The target is an ADP-ribosylation factor GTPase-activating protein from Tieghemiomyces parasiticus, possibly just one domain of it.

Target sequence: MEVVGRLQALLREPSNSTCADCDESGPRWASVNLGIFICLRCSGIHRSLGTHLSQVRSVDLDRWEEVHVDTMQRVGNERARVYWSRTGRHLLAANPHDDR

Starting design, a 93-residue minibinder: MDKERLKKAIELAEEKVAELLNGMIELLLEGIYSYEDYIDNRVSKKFSIDVDGVRYIVFLDVVQIDKEEGIYVVIIHIFENGKIVYATLYRVN

In silico complex, binder last:
Amino acid sequence: MEVVGRLQALLREPSNSTCADCDESGPRWASVNLGIFICLRCSGIHRSLGTHLSQVRSVDLDRWEEVHVDTMQRVGNERARVYWSRTGRHLLAANPHDDR
Amino acid sequence: MDKERLKKAIELAEEKVAELLNGMIELLLEGIYSYEDYIDNRVSKKFSIDVDGVRYIVFLDVVQIDKEEGIYVVIIHIFENGKIVYATLYRVN
Repeated sequence: MEVVGRLQALLREPSNSTCADCDESGPRWASVNLGIFICLRCSGIHRSLGTHLSQVRSVDLDRWEEVHVDTMQRVGNERARVYWSRTGRHLLAANPHDDR
Repeated sequence: MDKERLKKAIELAEEKVAELLNGMIELLLEGIYSYEDYIDNRVSKKFSIDVDGVRYIVFLDVVQIDKEEGIYVVIIHIFENGKIVYATLYRVN
């Protein structure tokens, strides 16, 4: 039940194996408040939005806490993509209460 | 997008990174970092590069991987008119 082990299990899920924003394979970055895994390129886009909208962490380079992994587990790329397809909204940070 | 202009912008950005790198590593050695709300070993800077009248915005991050071994990762994102045009990372020691 370690944070690192939980994070690696989430990354093995097929829905998380491609970037939430652009479908590049093998994302190693995340928005830990939006609950999505993203590629290096999209991590820069999220960073440019500001930390009030997206809080970026690297799977490989940054420390992770249980709260971050809990959020990734609750949301994940599958739920995010379903939300986008139903609402036409690509940026999840516009409404932080839409993570159900 | 002008590929030659972008290539020049990347070259100039990397030259600026080389000038900034040691100072950013010194901040990390002092325990000073830029990532708000988190205990990360990361320092960040933002600067611009102008090529042929076009302004590029550069986000630079330096991450301390191993203080004792002197291992760091450099992360570079370059934007033109709010759109990302380049992203890379590499290790330095």

The target's site combines helical residues (L40, R41, S43, G44, I45, R47, S48), strand residues (W29, V56, R57) and loops, including T51, Q55, L61 and D62. Nothing here is measured: the structures are computed, and each outcome reflects how a prediction model rates the interface.

## Candidate 1

What does Y38F + I84L do to the starting design?

Result: Predicted affinity is far lower. Originally, the binder's loop residue Y38 grazes target Q55 and R57, while its I84, in strand 4, lies against target R41 and I45 and makes a backbone hydrogen bond to R41. The variant cannot be placed reliably, and neither edit can be singled out.

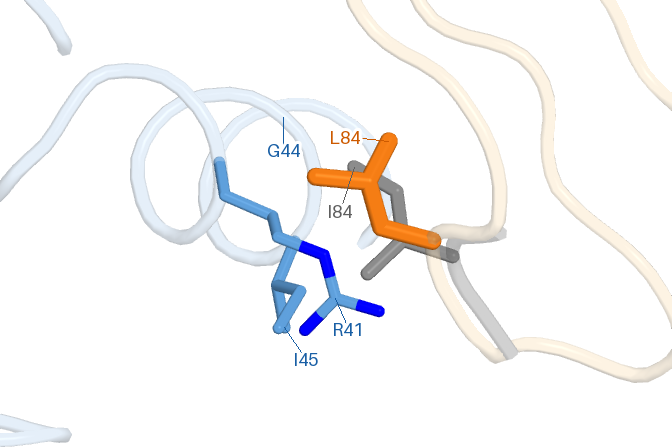
I84L overlaid on the earlier pose by target R41, G44 and I45, with the old side chain gray, the new one orange and target residues blue. Each close-up shows one of several predicted models, with close polar atoms joined by dashes; some don't hold up in repeat predictions, and the text doesn't count them.

## Candidate 2

How does H77F, in strand 3, fare?

Result: It ranks higher and becomes the working design. Histidine hydrogen-bonds to the target backbone at L40 and G44; phenylalanine instead rests against both residues. Glycine leaves the helix surface exposed, and a nonpolar ring plausibly covers it better.

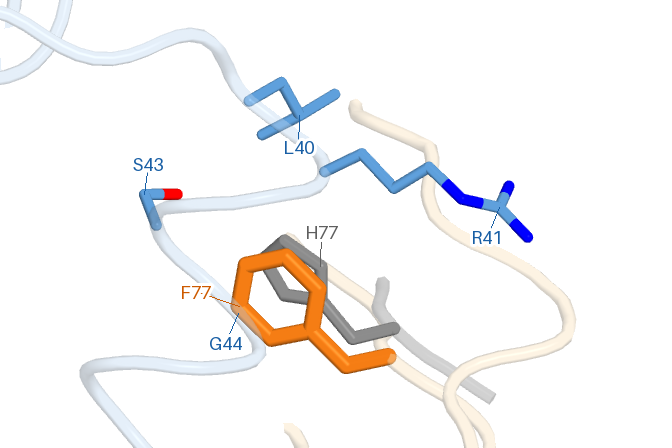
H77F with target L40, R41, S43 and G44.

## Candidate 3

What happens with Y38G?

Result: The edit is predicted to be harmless, but brings no gain and is not kept. Tyrosine only brushes target R57 at this stage, and glycine makes no lasting contact, so there is probably little to lose.

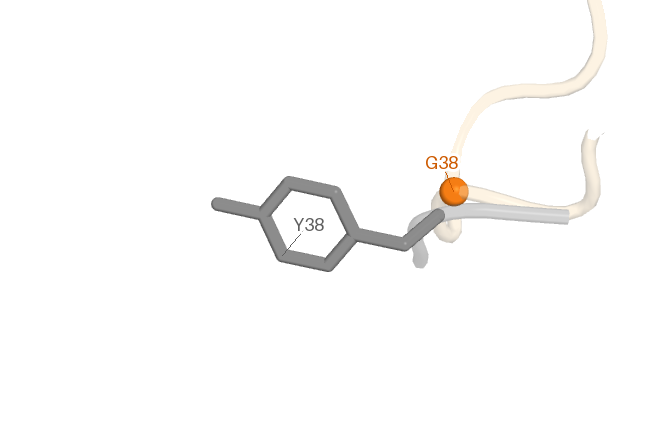
Y38G, with no target residue near enough to draw.

## Candidate 4

What is the effect of D40P + I84L?

Result: This variant is expected to be a weaker binder. Proline removes the salt bridge from the binder's loop to target R63. Leucine still meets target R41 and I45, but loses isoleucine's G44 contact and backbone hydrogen bond. Either edit could be responsible.

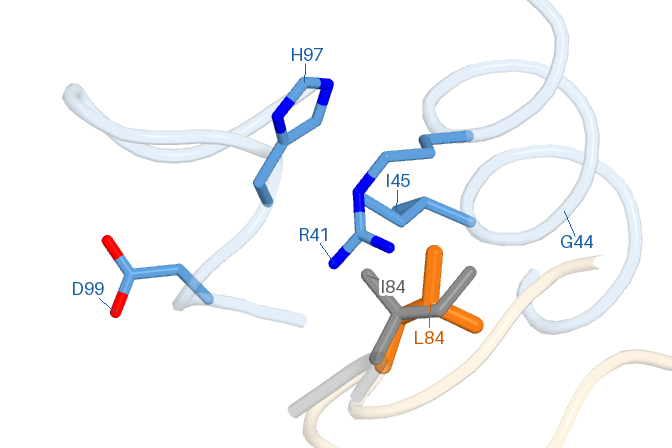
I84L with target R41, G44, I45, H97 and D99.

## Candidate 5

Where does V63S + I84R rank?

Result: Far lower, with no dependable pose. Binder V63, in strand 2, lightly touches target L61, and binder I84 sits against the target helix. Both become polar, and arginine may also be repelled by target R41.

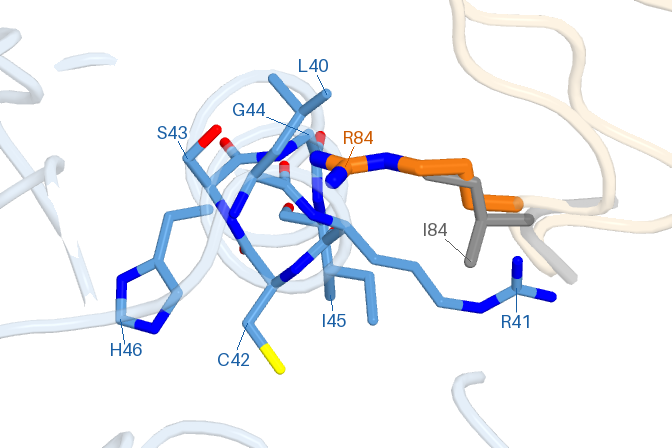
I84R overlaid on the earlier pose, with target L40 through H46.

## Candidate 6

What follows from I39L + L89E?

Result: The pair is predicted to be helpful and enters the working design. In the binder's loop, leucine keeps isoleucine's contact with target R57 and also reaches D62, to which binder N41 now hydrogen-bonds. In strand 4, glutamate lies against target L40, as leucine did. The new contacts point toward the loop, though this candidate cannot separate the edits.

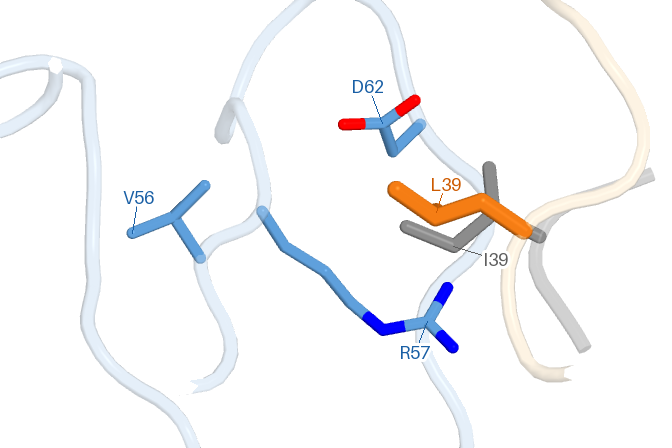
I39L with target V56, R57 and D62.

## Candidate 7

How does the design respond to Y38A + D61E?

Result: It is predicted to bind far more weakly. Binder Y38 now lies against target T51 and Q55, with hydrogen bonds to V56 and R57; alanine keeps none of this. In strand 2, the longer glutamate preserves the salt bridge to target R47, but binder R42 comes close to that like charge. Since Y38G was tolerated earlier, either tyrosine has grown in importance or glutamate disturbs the fit.

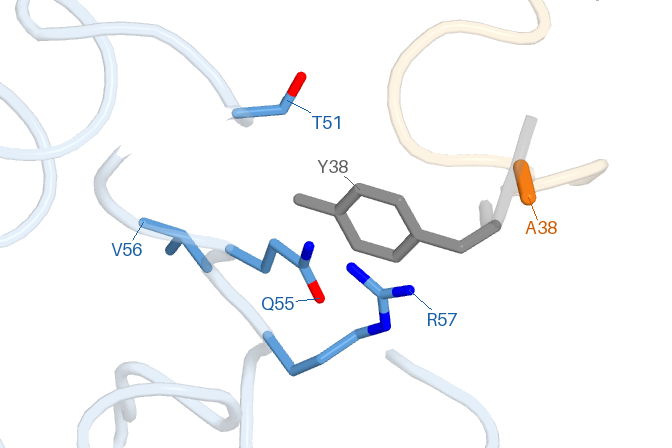
Y38A with target T51, Q55, V56 and R57.

## Candidate 8

What about R42A + I84L?

Result: Predicted affinity drops sharply. Alanine in strand 1 cannot form arginine's salt bridge to target D62, and binder L39 moves from target R57 and D62 to W29. Leucine at binder position 84 again loses the G44 contact and the backbone bond to R41. Both edits may contribute.

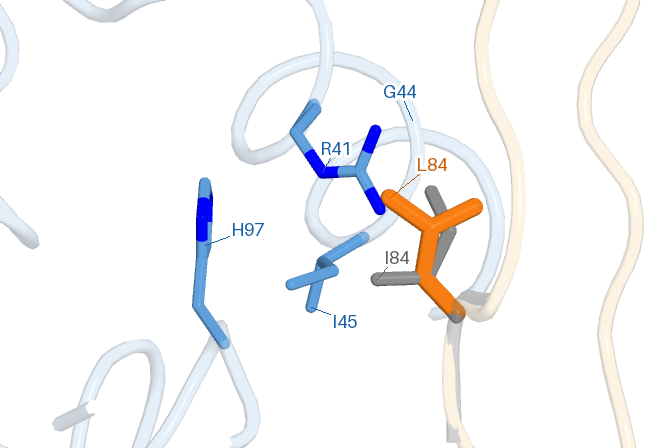
I84L with target R41, G44, I45 and H97.

## Candidate 9

What comes of D37T + T88V?

Result: The variant is predicted to bind more tightly, and both edits are carried forward. The binder's loop aspartate has no stable contact, whereas threonine rests against target R47. In strand 4, valine only skims target L40, like the threonine it replaces. The R47 contact may explain the gain, but neither edit is tested alone.

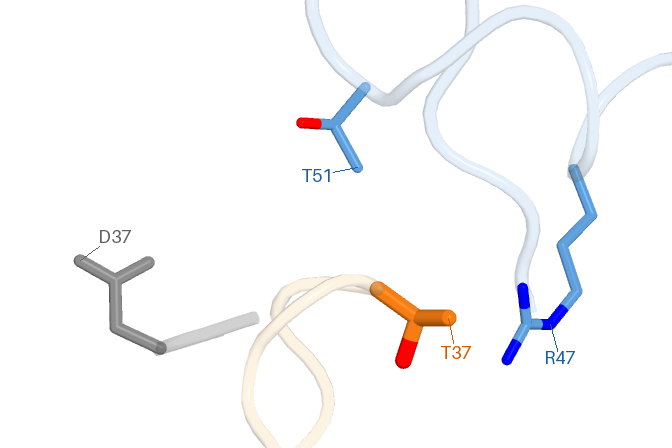
D37T with target R47 and T51, the old binder overlaid on the new pose.

## Candidate 10

How does V85Q + A87F, both in strand 4, compare?

Result: It ranks lower. Glutamine gives up valine's faint contact with target R41, while phenylalanine meets the same target L40 and R41 as alanine. Binder T37 also leaves target R47. The ring's bulk may shift the binder, though the contacts do not settle the cause.

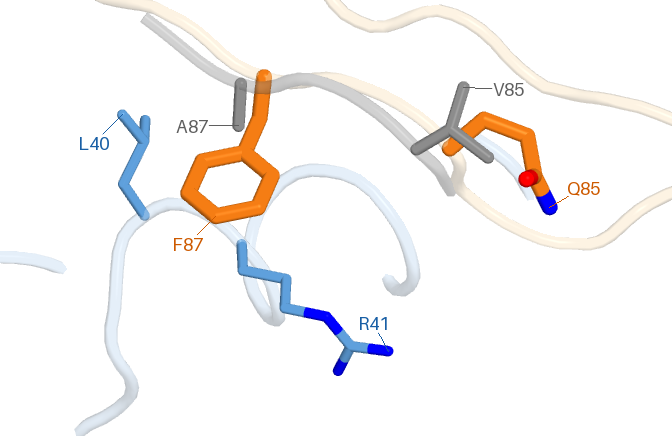
V85Q + A87F with target L40 and R41.

## Candidate 11

What does I75A do in strand 3?

Result: This single edit is predicted to be very harmful, leaving the binder's placement uncertain. Isoleucine presses against target W29, and alanine is probably too short to reach that broad ring.

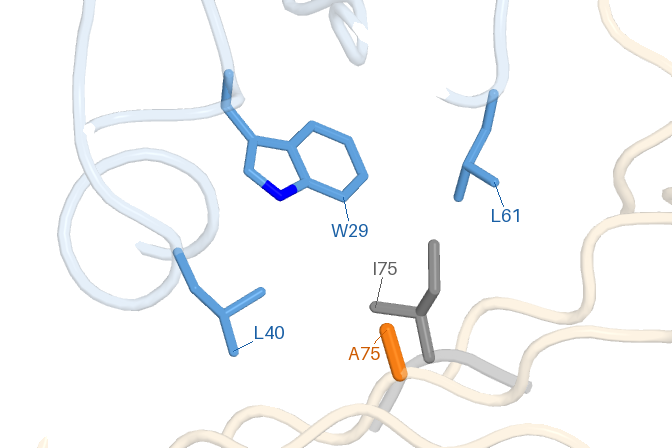
I75A with target W29, L40 and L61.

## Candidate 12

What happens with T37L + F77E?

Result: A much weaker binder is expected, and no clear pose emerges. Binder T37 had rested on target R47, and binder F77 on L40 and G44. Burying a charge on the latter patch is likely costly, although the larger loop residue may share the blame.

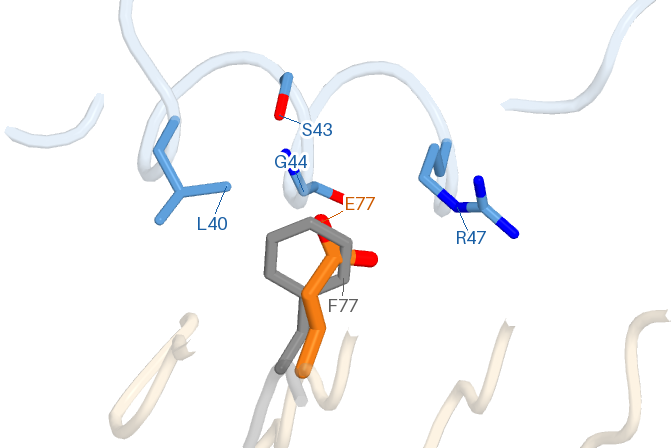
F77E with target L40, S43, G44 and R47.

## Candidate 13

How does I84L + E89L fare?

Result: It ranks far lower, without a trustworthy pose. Binder E89 now hydrogen-bonds to target W29 as well as touching L40, and leucine's side chain cannot form that bond. Yet earlier designs dock with leucine there, so suspicion also falls on I84L, which appears only in losing pairs.

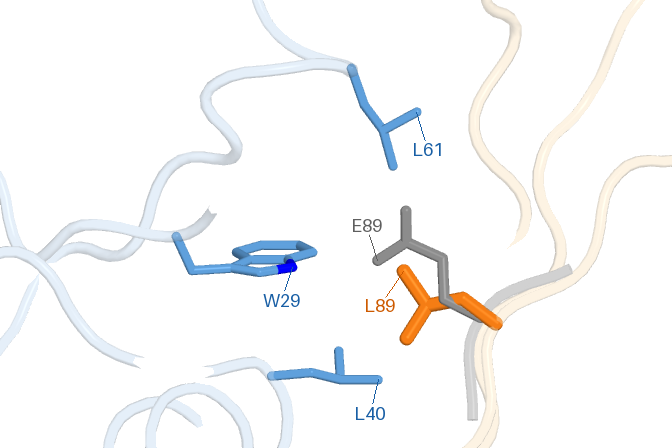
E89L overlaid on the earlier pose, with target W29, L40 and L61.

## Candidate 14

What is the effect of F77S?

Result: Predicted affinity is far lower, and the model finds no convincing placement. Serine removes the ring covering target L40 and G44. Together with the histidine and glutamate variants, this suggests that the position needs bulk and prefers it nonpolar.

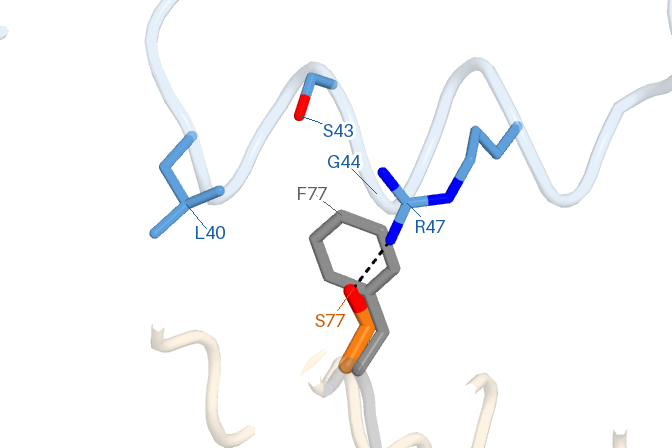
F77S with target L40, S43, G44 and R47.

## Candidate 15

Where does Y38F + R42Q land?

Result: It is predicted to bind much more weakly. Phenylalanine keeps tyrosine's contact with target Q55 but loses T51. Neutral glutamine forfeits the salt bridge to target D62, and binder N41 loses its hydrogen bonds to target L61 and D62. As with R42A, the missing charge is a plausible but unisolated cause.

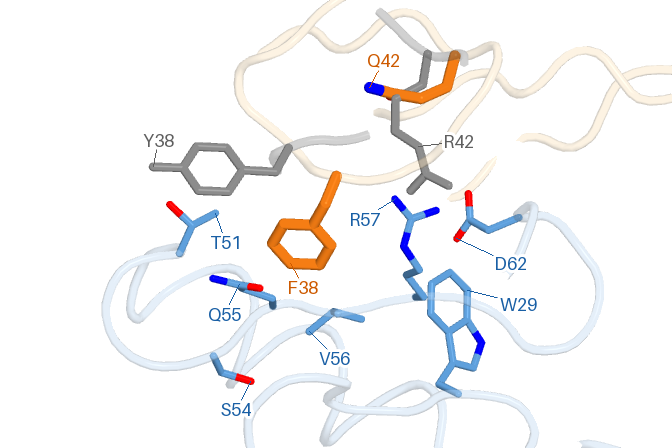
Y38F + R42Q with target W29, T51, S54, Q55, V56, R57 and D62.

## Candidate 16

What does L39I do?

Result: Predicted affinity is lower, so leucine stays. Isoleucine still touches target R57 and D62, but binder N41 loses its hydrogen bond to D62. Branching nearer the backbone may shift the loop, which supports a role for I39L in candidate 6.

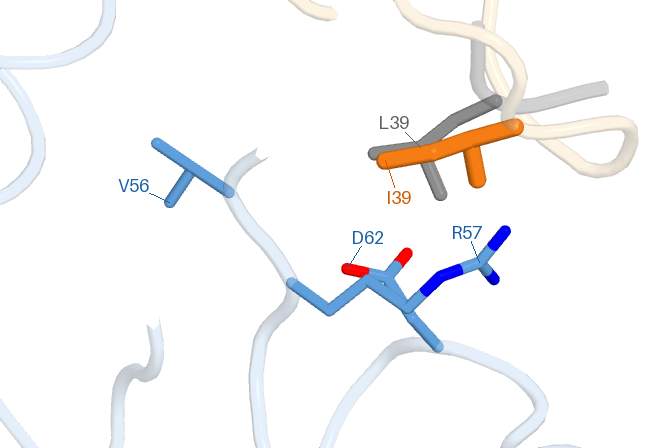
L39I with target V56, R57 and D62.

## What this target wants

The best design is candidate 9, carrying D37T + I39L + H77F + T88V + L89E. It ranks far higher than the start, with a confidently predicted interface.

Final sequence: MDKERLKKAIELAEEKVAELLNGMIELLLEGIYSYETYLDNRVSKKFSIDVDGVRYIVFLDVVQIDKEEGIYVVIIFIFENGKIVYAVEYRVN

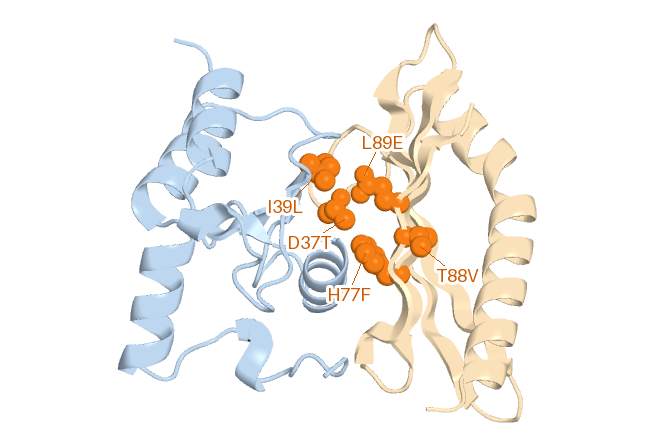
The final complex, with the target pale blue, the binder pale orange and side chains that differ from the start as orange spheres.

The predictions favor large nonpolar side chains on the binder's strand 3: F77 over target L40 and G44, and I75 against target W29. They also favor leucine over isoleucine at binder position 39, beside target R57 and D62. Single edits support each of these choices.

Paired edits suggest, less firmly, keeping binder I84 against the target helix, a small residue at binder position 87, and the salt bridges from binder R42 to target D62 and binder D61 to target R47. Binder T37, Y38 and E89 add contacts whose separate worth is uncertain.

The predictions discourage small or charged residues at binder position 77, shortening I75 and, more tentatively, neutralizing R42 or replacing I84, even with leucine.